Reshaping a nanobody against a sulfur carrier protein

A phenylalanine on a strand, beside a patch of aliphatic side chains, marks this site on the molybdopterin synthase sulfur carrier subunit of Halteria grandinella. The structures and binding changes described here are computed, not measured.

The target: MASQTRRPVKLLYFASAKEFLGNLPSEDYALDDSIKTGADLIKSVKQRHADNTNFIAILDRSMIAINDEYVYELATVVLKGGEEVAIIPPISGG

The starting nanobody: QVQLQESGGGLVQAGGSLRLSCAASGNTFSISLMGWYRQAPGKEREFVAAIFTSGRSFYADSVKGRFTISRDNAKNTVYLQMNSLKPEDTAVYYCASIDDGYWGQGTQVTVSS

Predicted starting complex, target first:
Amino acid sequence: MASQTRRPVKLLYFASAKEFLGNLPSEDYALDDSIKTGADLIKSVKQRHADNTNFIAILDRSMIAINDEYVYELATVVLKGGEEVAIIPPISGG
Amino acid sequence: QVQLQESGGGLVQAGGSLRLSCAASGNTFSISLMGWYRQAPGKEREFVAAIFTSGRSFYADSVKGRFTISRDNAKNTVYLQMNSLKPEDTAVYYCASIDDGYWGQGTQVTVSS
Repeated sequence: MASQTRRPVKLLYFASAKEFLGNLPSEDYALDDSIKTGADLIKSVKQRHADNTNFIAILDRSMIAINDEYVYELATVVLKGGEEVAIIPPISGG
Repeated sequence: QVQLQESGGGLVQAGGSLRLSCAASGNTFSISLMGWYRQAPGKEREFVAAIFTSGRSFYADSVKGRFTISRDNAKNTVYLQMNSLKPEDTAVYYCASIDDGYWGQGTQVTVSS
């Protein structure tokens, strides 16, 4: 492992995203060399949970905020390590 | 569970301003990420703005530059300052605890041209 391994990002799960992961509110998520952008990160998270179809469906509909910015185009955000990545699903209700 | 009470809605002319408030009470453990959503007649609820306990906030594109979300953590209260209001901002505005996916009862905002 190279000495330049980036620090993990912190994934923050809210509402149904948290619930479909067994009430997991957050995790540190390692950034291997295949994960360069926000899009790579979300693809990796989907692959890790590929058999959890409810979580995948919610993740596809979720707003993603990286640090303090809502990210419209995940591929445009290059991950440096140590970011907080909030996964904010639509709120069901009413 | 948390109880959310919105206030501050009303009728306003286009170009005007309103300030919405949302007081959280009961079990306030789950209010680390609070937000505002809105629902116009015949449309789905849509995201407006959210704010973390830290003050970090983010907005839907349609309201950036016009709306400001803020919070007073000591009072468990979240605010939405709405400036330069347009008729398309007409909706019921809901305060939400995004942590657990709960809504308040909503407050009507009507923007007349």

Numbering runs sequentially along each chain, without an antibody scheme. Each trial makes swaps in the current lead, at first the starting nanobody, and is compared with it.

The binder's D100, in CDR3, only grazes the target's A15 and K18. Is binding enhanced by D100K? No, it is predicted to be greatly diminished, and no reliable pose emerges. Reversing the charge beside the positive K18 probably turns attraction into repulsion.

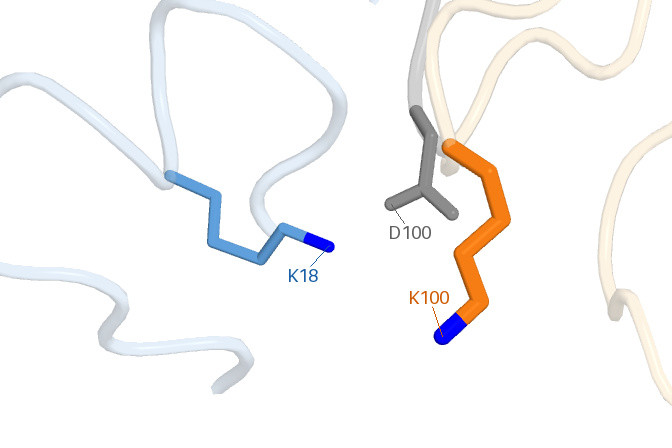
D100K laid onto the earlier pose near K18, with the old side chain gray, the new one orange and target residues blue. Throughout, dashed lines are the polar contacts of just the one model drawn; a bond that most other predictions lack is treated as absent in the text.

In CDR2, F52 brushes the target's F14 and A86, and S57 its D68, while I98 in CDR3 rests on its I88 and I91. Is F52Y/S57D/I98V likely to strengthen binding? No, it probably weakens it, and the placement is uncertain. An acid near D68 or a shorter side chain at 98 could be responsible, but the swaps cannot be separated here.

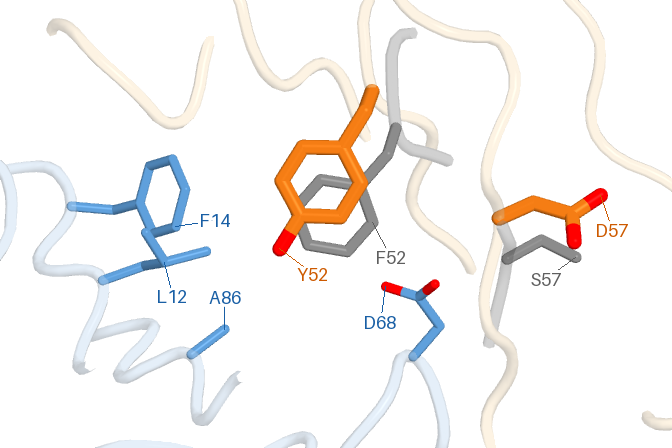
F52Y and S57D, with target residues L12, F14, D68 and A86.

L33 in CDR1 lies against the target's F14 and I88, F58 in CDR2 against its A65, Y70 and I88, and Y102 in CDR3 skims its I91. Is L33R/F58H/Y102E a worse binder than the current lead? Yes, it is predicted to be far worse, with no dependable pose. Together the swaps bring charge and polarity to a greasy surface, which plausibly suits it poorly.

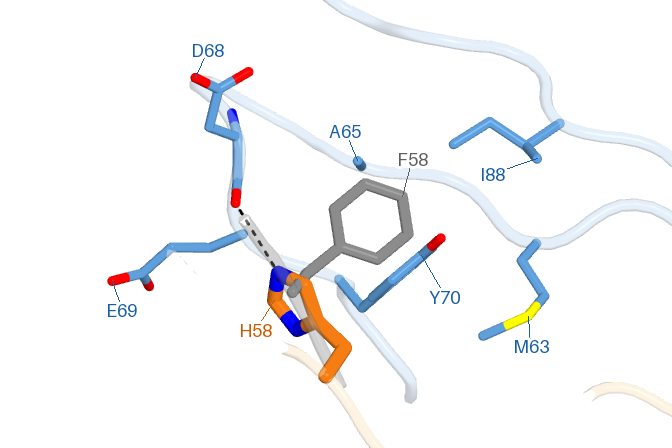
F58H, with target residues M63, A65, D68, E69, Y70 and I88.

R56 in CDR2 forms a salt bridge with the target's E84, hydrogen-bonds to its N67 backbone and leans on its D68. F58 covers the patch around the target's Y70, and G101 in CDR3 lightly meets its A15, I91 and S92. Does R56K/F58L/G101N enhance binding? No, predicted binding is diminished, and the pose is unsettled. Lysine offers fewer hydrogen bonds than arginine and leucine lacks a ring, though no single swap can be blamed.

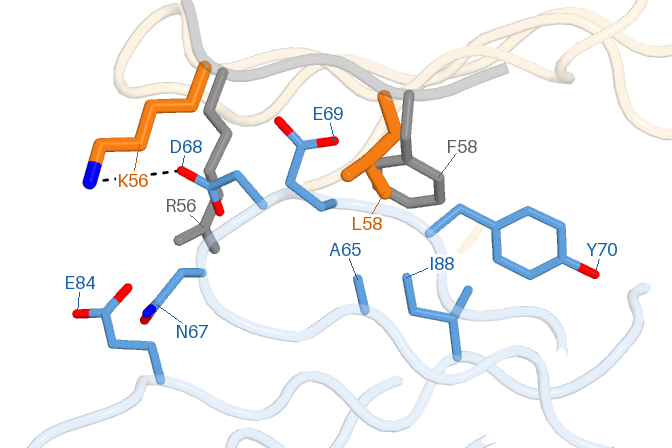
F58L and R56K, with target residues including N67, D68, Y70, E84 and I88.

The ring of F58 spans the target's A65, Y70 and I88. Is F58V alone likely to strengthen binding? No, it probably weakens it greatly, leaving no credible pose. Valine is hydrophobic too, so the loss suggests that this patch needs the reach and flat face of a ring.

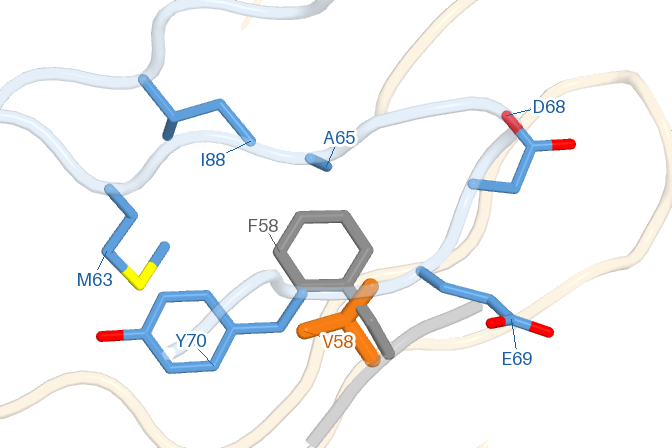
F58V, with target residues including A65, Y70 and I88.

L33 nestles against the target's F14 and I88. Is L33Q worse at binding than the current lead? Yes, far worse in the prediction, with no trustworthy placement. Glutamine is similar in size, but its amide probably gives up water without finding partners on these nonpolar side chains.

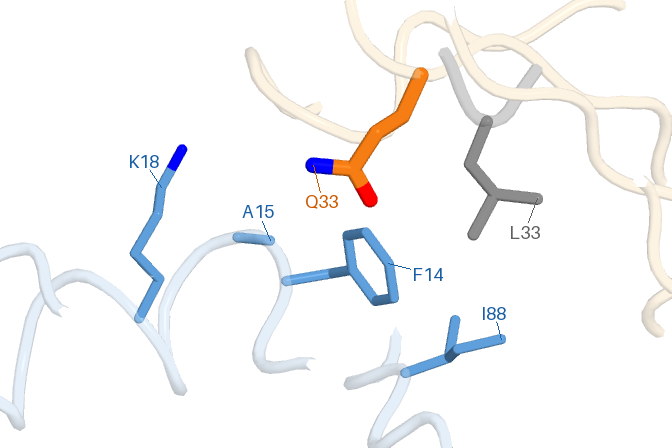
L33Q, with target residues F14, A15, K18 and I88.

F52 makes only glancing contact with the target's F14 and A86. Is binding enhanced by F52Y alone? Yes, it is predicted to be enhanced, and this variant becomes the current lead. Y52 settles on the target's L12, and the binder's Y102 gains contact with the target's G94. Tyrosine keeps the ring and adds a hydroxyl, perhaps extending its reach along the strands. The earlier loss with F52Y/S57D/I98V therefore probably stems from the other swaps.

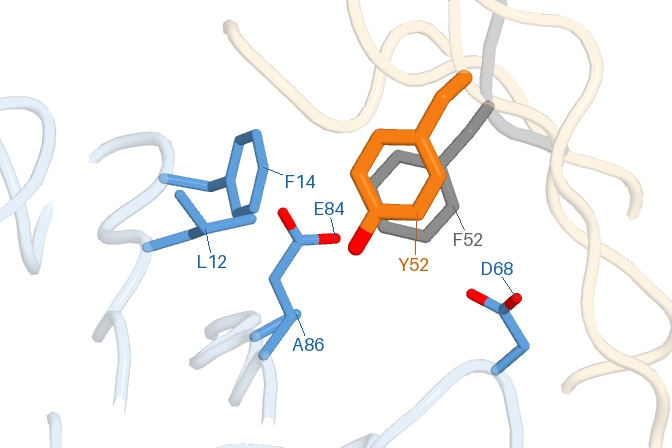
F52Y, with target residues L12, F14, D68, E84 and A86.

G101 sits at the fringe of the target's A15, I91, S92 and G93. Is G101L likely to strengthen binding? No, it probably weakens it greatly, and no convincing pose appears. There may be no room for a side chain, or CDR3 may need a backbone shape that glycine adopts most easily.

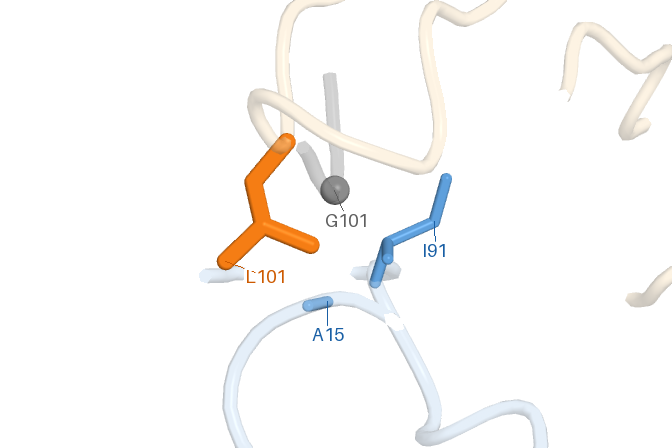
G101L, with target residues A15 and I91.

S32 in CDR1 grazes the target's F14. D99 in CDR3 presses on that ring and forms a backbone-to-backbone hydrogen bond with the target's A15, while Y102 lies on its G94. Is S32V/D99V/Y102T worse than the current lead? Yes, its computed binding is far worse, with the pose in doubt. Branched side chains at 99 and 102 might distort CDR3, but the individual effects are unknown.

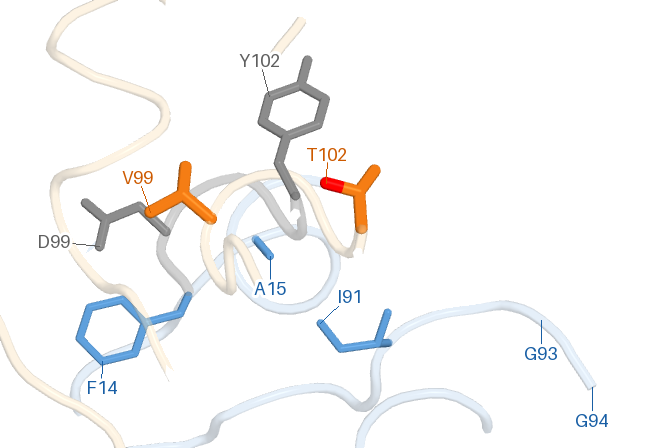
D99V and Y102T, with target residues F14, A15, I91, G93 and G94.

D99 holds the target's A15 through its backbone and touches F14. Does D99P enhance binding? No, binding is expected to be greatly diminished, and no firm pose is found. Proline has no backbone NH and restricts the chain, either of which could break the pairing with A15.

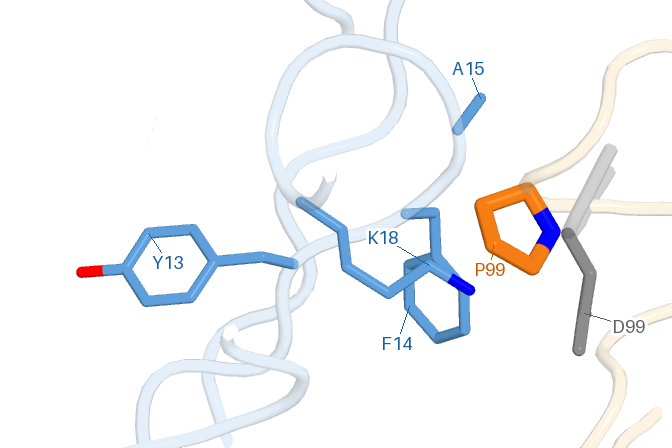
D99P laid onto the earlier pose, with target residues Y13, F14, A15 and K18.

S57 just brushes the target's D68. Is S57D alone likely to strengthen binding? No, it probably weakens it. D57 still brushes D68, and the binder's Y102 loses the target's G94. The target's D68, E69 and E84 make this side of the site acidic, so another negative charge may be repelled.

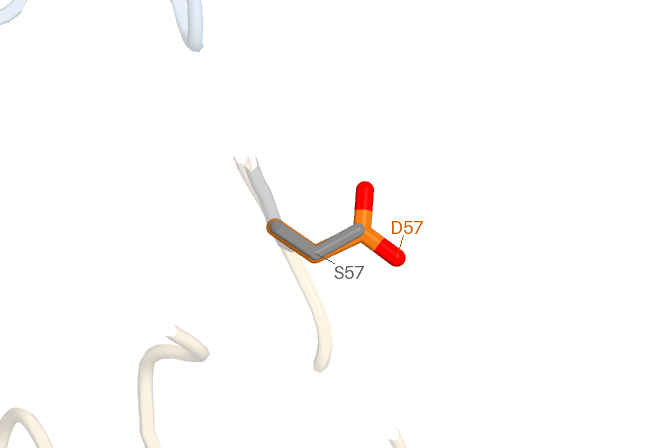
S57D, with no target residue close enough to be drawn.

F29 and S30 in CDR1 have no steady contact with the target, while I98 now rests on its I88. Is F29S/S30G/I98L worse at binding than the current lead? No, it is predicted to be better, and it takes over as the current lead. L98 meets both I88 and I91 and forms a backbone hydrogen bond with A15. The binder's F58 gains the target's E69, Y102 loses G94, and S29 and G30 stay clear of the target. Leucine branches farther from the backbone than isoleucine and may let CDR3 sit closer, although the CDR1 swaps could contribute indirectly.

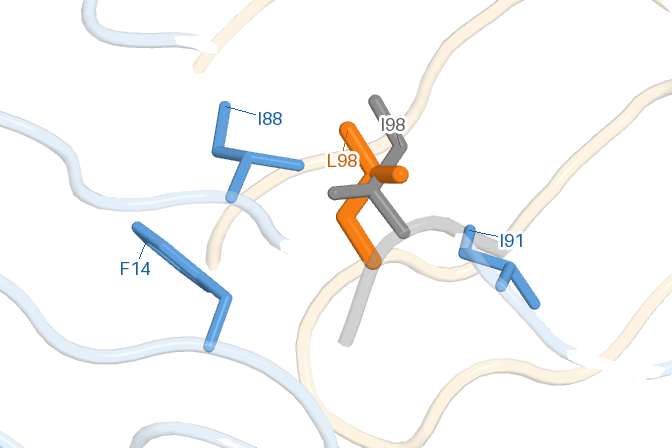
I98L, with target residues F14, I88 and I91.

S57 skims the target's D68, and L98 lies on its I88 and I91. Both L98 and D99 bond to the target's A15 backbone, and D99 also touches F14 and has a backbone hydrogen bond with K18. Is binding enhanced by S57T/L98I/D99N? No, it is predicted to be greatly diminished, without a reliable pose. Restoring isoleucine and removing a negative charge near K18 may both cost something, but neither is tested alone.

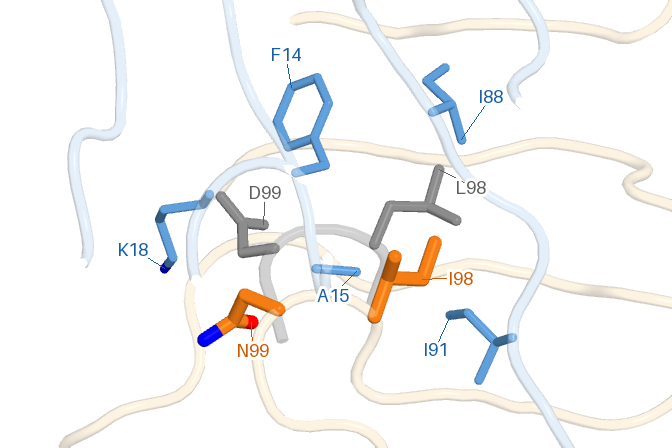
L98I and D99N, with target residues F14, A15, K18, I88 and I91.

Y52 leans on the target's L12, S57 grazes its D68, and L98 covers its I88 and I91. Is Y52G/S57T/L98A likely to strengthen binding? No, it probably weakens it greatly, and the placement is doubtful. Cutting back the side chains at 52 and 98 together presumably removes much of the hydrophobic packing.

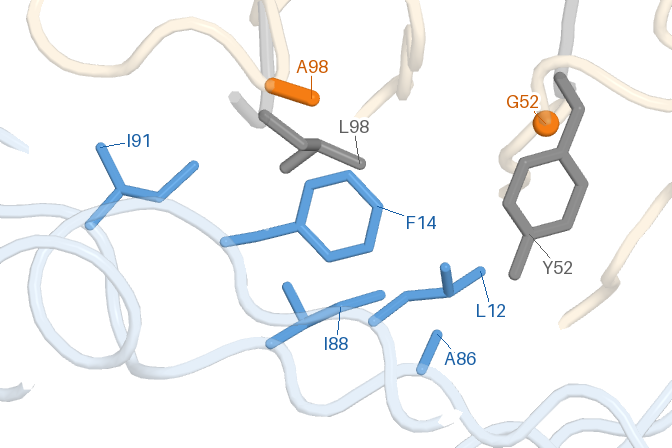
L98A and Y52G laid onto the earlier pose, with target residues L12, F14, A86, I88 and I91.

A96 in CDR3 lightly meets the target's I91, G101 is near its A15 and I91, and D99 engages its F14, A15 and K18. Is A96E/D99L/G101K worse than the current lead? Yes, far worse by prediction, with no dependable pose. Charges beside I91, a lost acid near K18 and crowding at 101 are all possible causes.

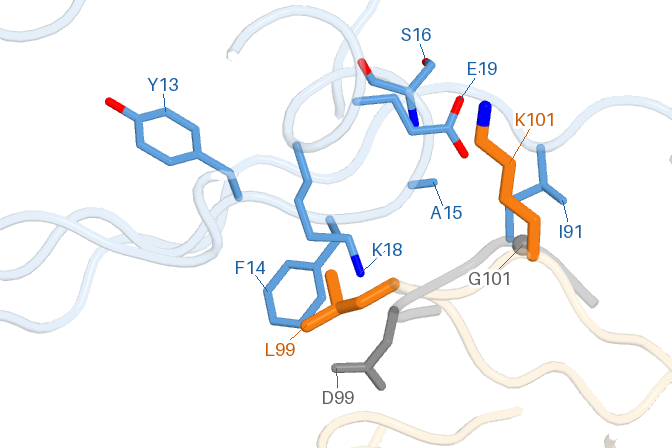
D99L and G101K laid onto the earlier pose, with target residues including F14, A15, K18 and I91.

S32 makes faint contact with the target's F14. Does S32T enhance binding? Yes, predicted binding is enhanced, and this variant becomes the current lead. T32 still only grazes F14, so the contacts do not explain the gain.

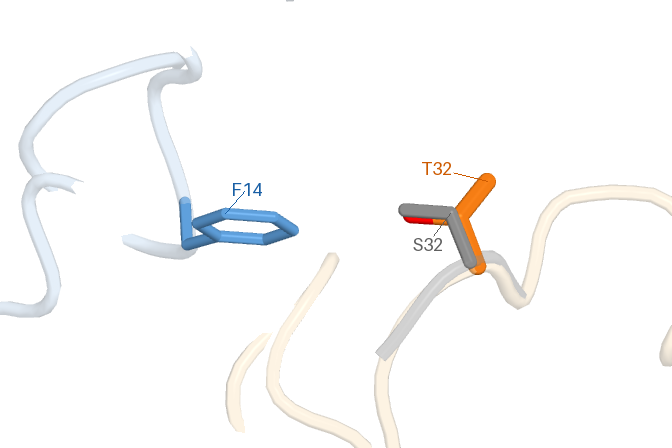
S32T, with target residue F14.

The best design overall carries F29S/S30G/S32T/F52Y/I98L. It is predicted to bind far better than the starting nanobody, with moderate confidence in its interface.

Its sequence: QVQLQESGGGLVQAGGSLRLSCAASGNTSGITLMGWYRQAPGKEREFVAAIYTSGRSFYADSVKGRFTISRDNAKNTVYLQMNSLKPEDTAVYYCASLDDGYWGQGTQVTVSS

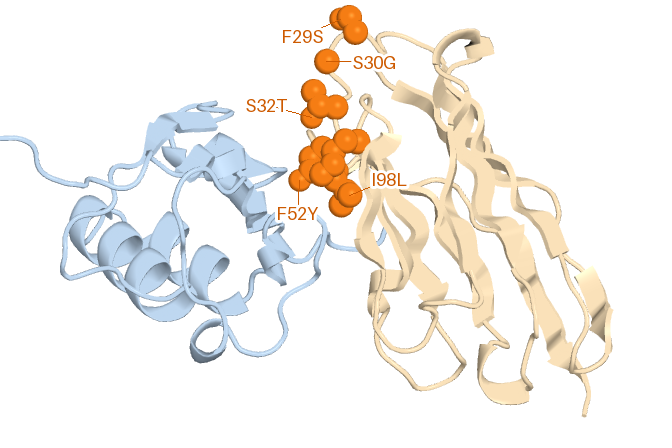
The final complex, with the target pale blue, the binder pale orange and the side chains that differ from the start as orange spheres.

What does this target want from a binder? The predictions favor a hydrophobic center, with leucine at binder position 33 against the target's F14 and I88, phenylalanine at 58 over A65, Y70 and I88, and tyrosine at 52 on L12. Threonine is preferred to serine at 32. In CDR3 they favor leucine at 98 by I91, though it arrives with other swaps, backbones at 98 and 99 free to pair with A15, and glycine at 101.

Around the rim, the final model matches charges: the binder's D100 pairs with the target's K18, R56 with D68 and E84, and K64 with E69. The framework's F47, D61 and W103, never swapped, meet the target's M63, Y72 and I91 respectively. The predictions argue against a polar side chain at 33, a small one at 58, an acid at 57, proline at 99, a positive charge at 100 and bulk at 101.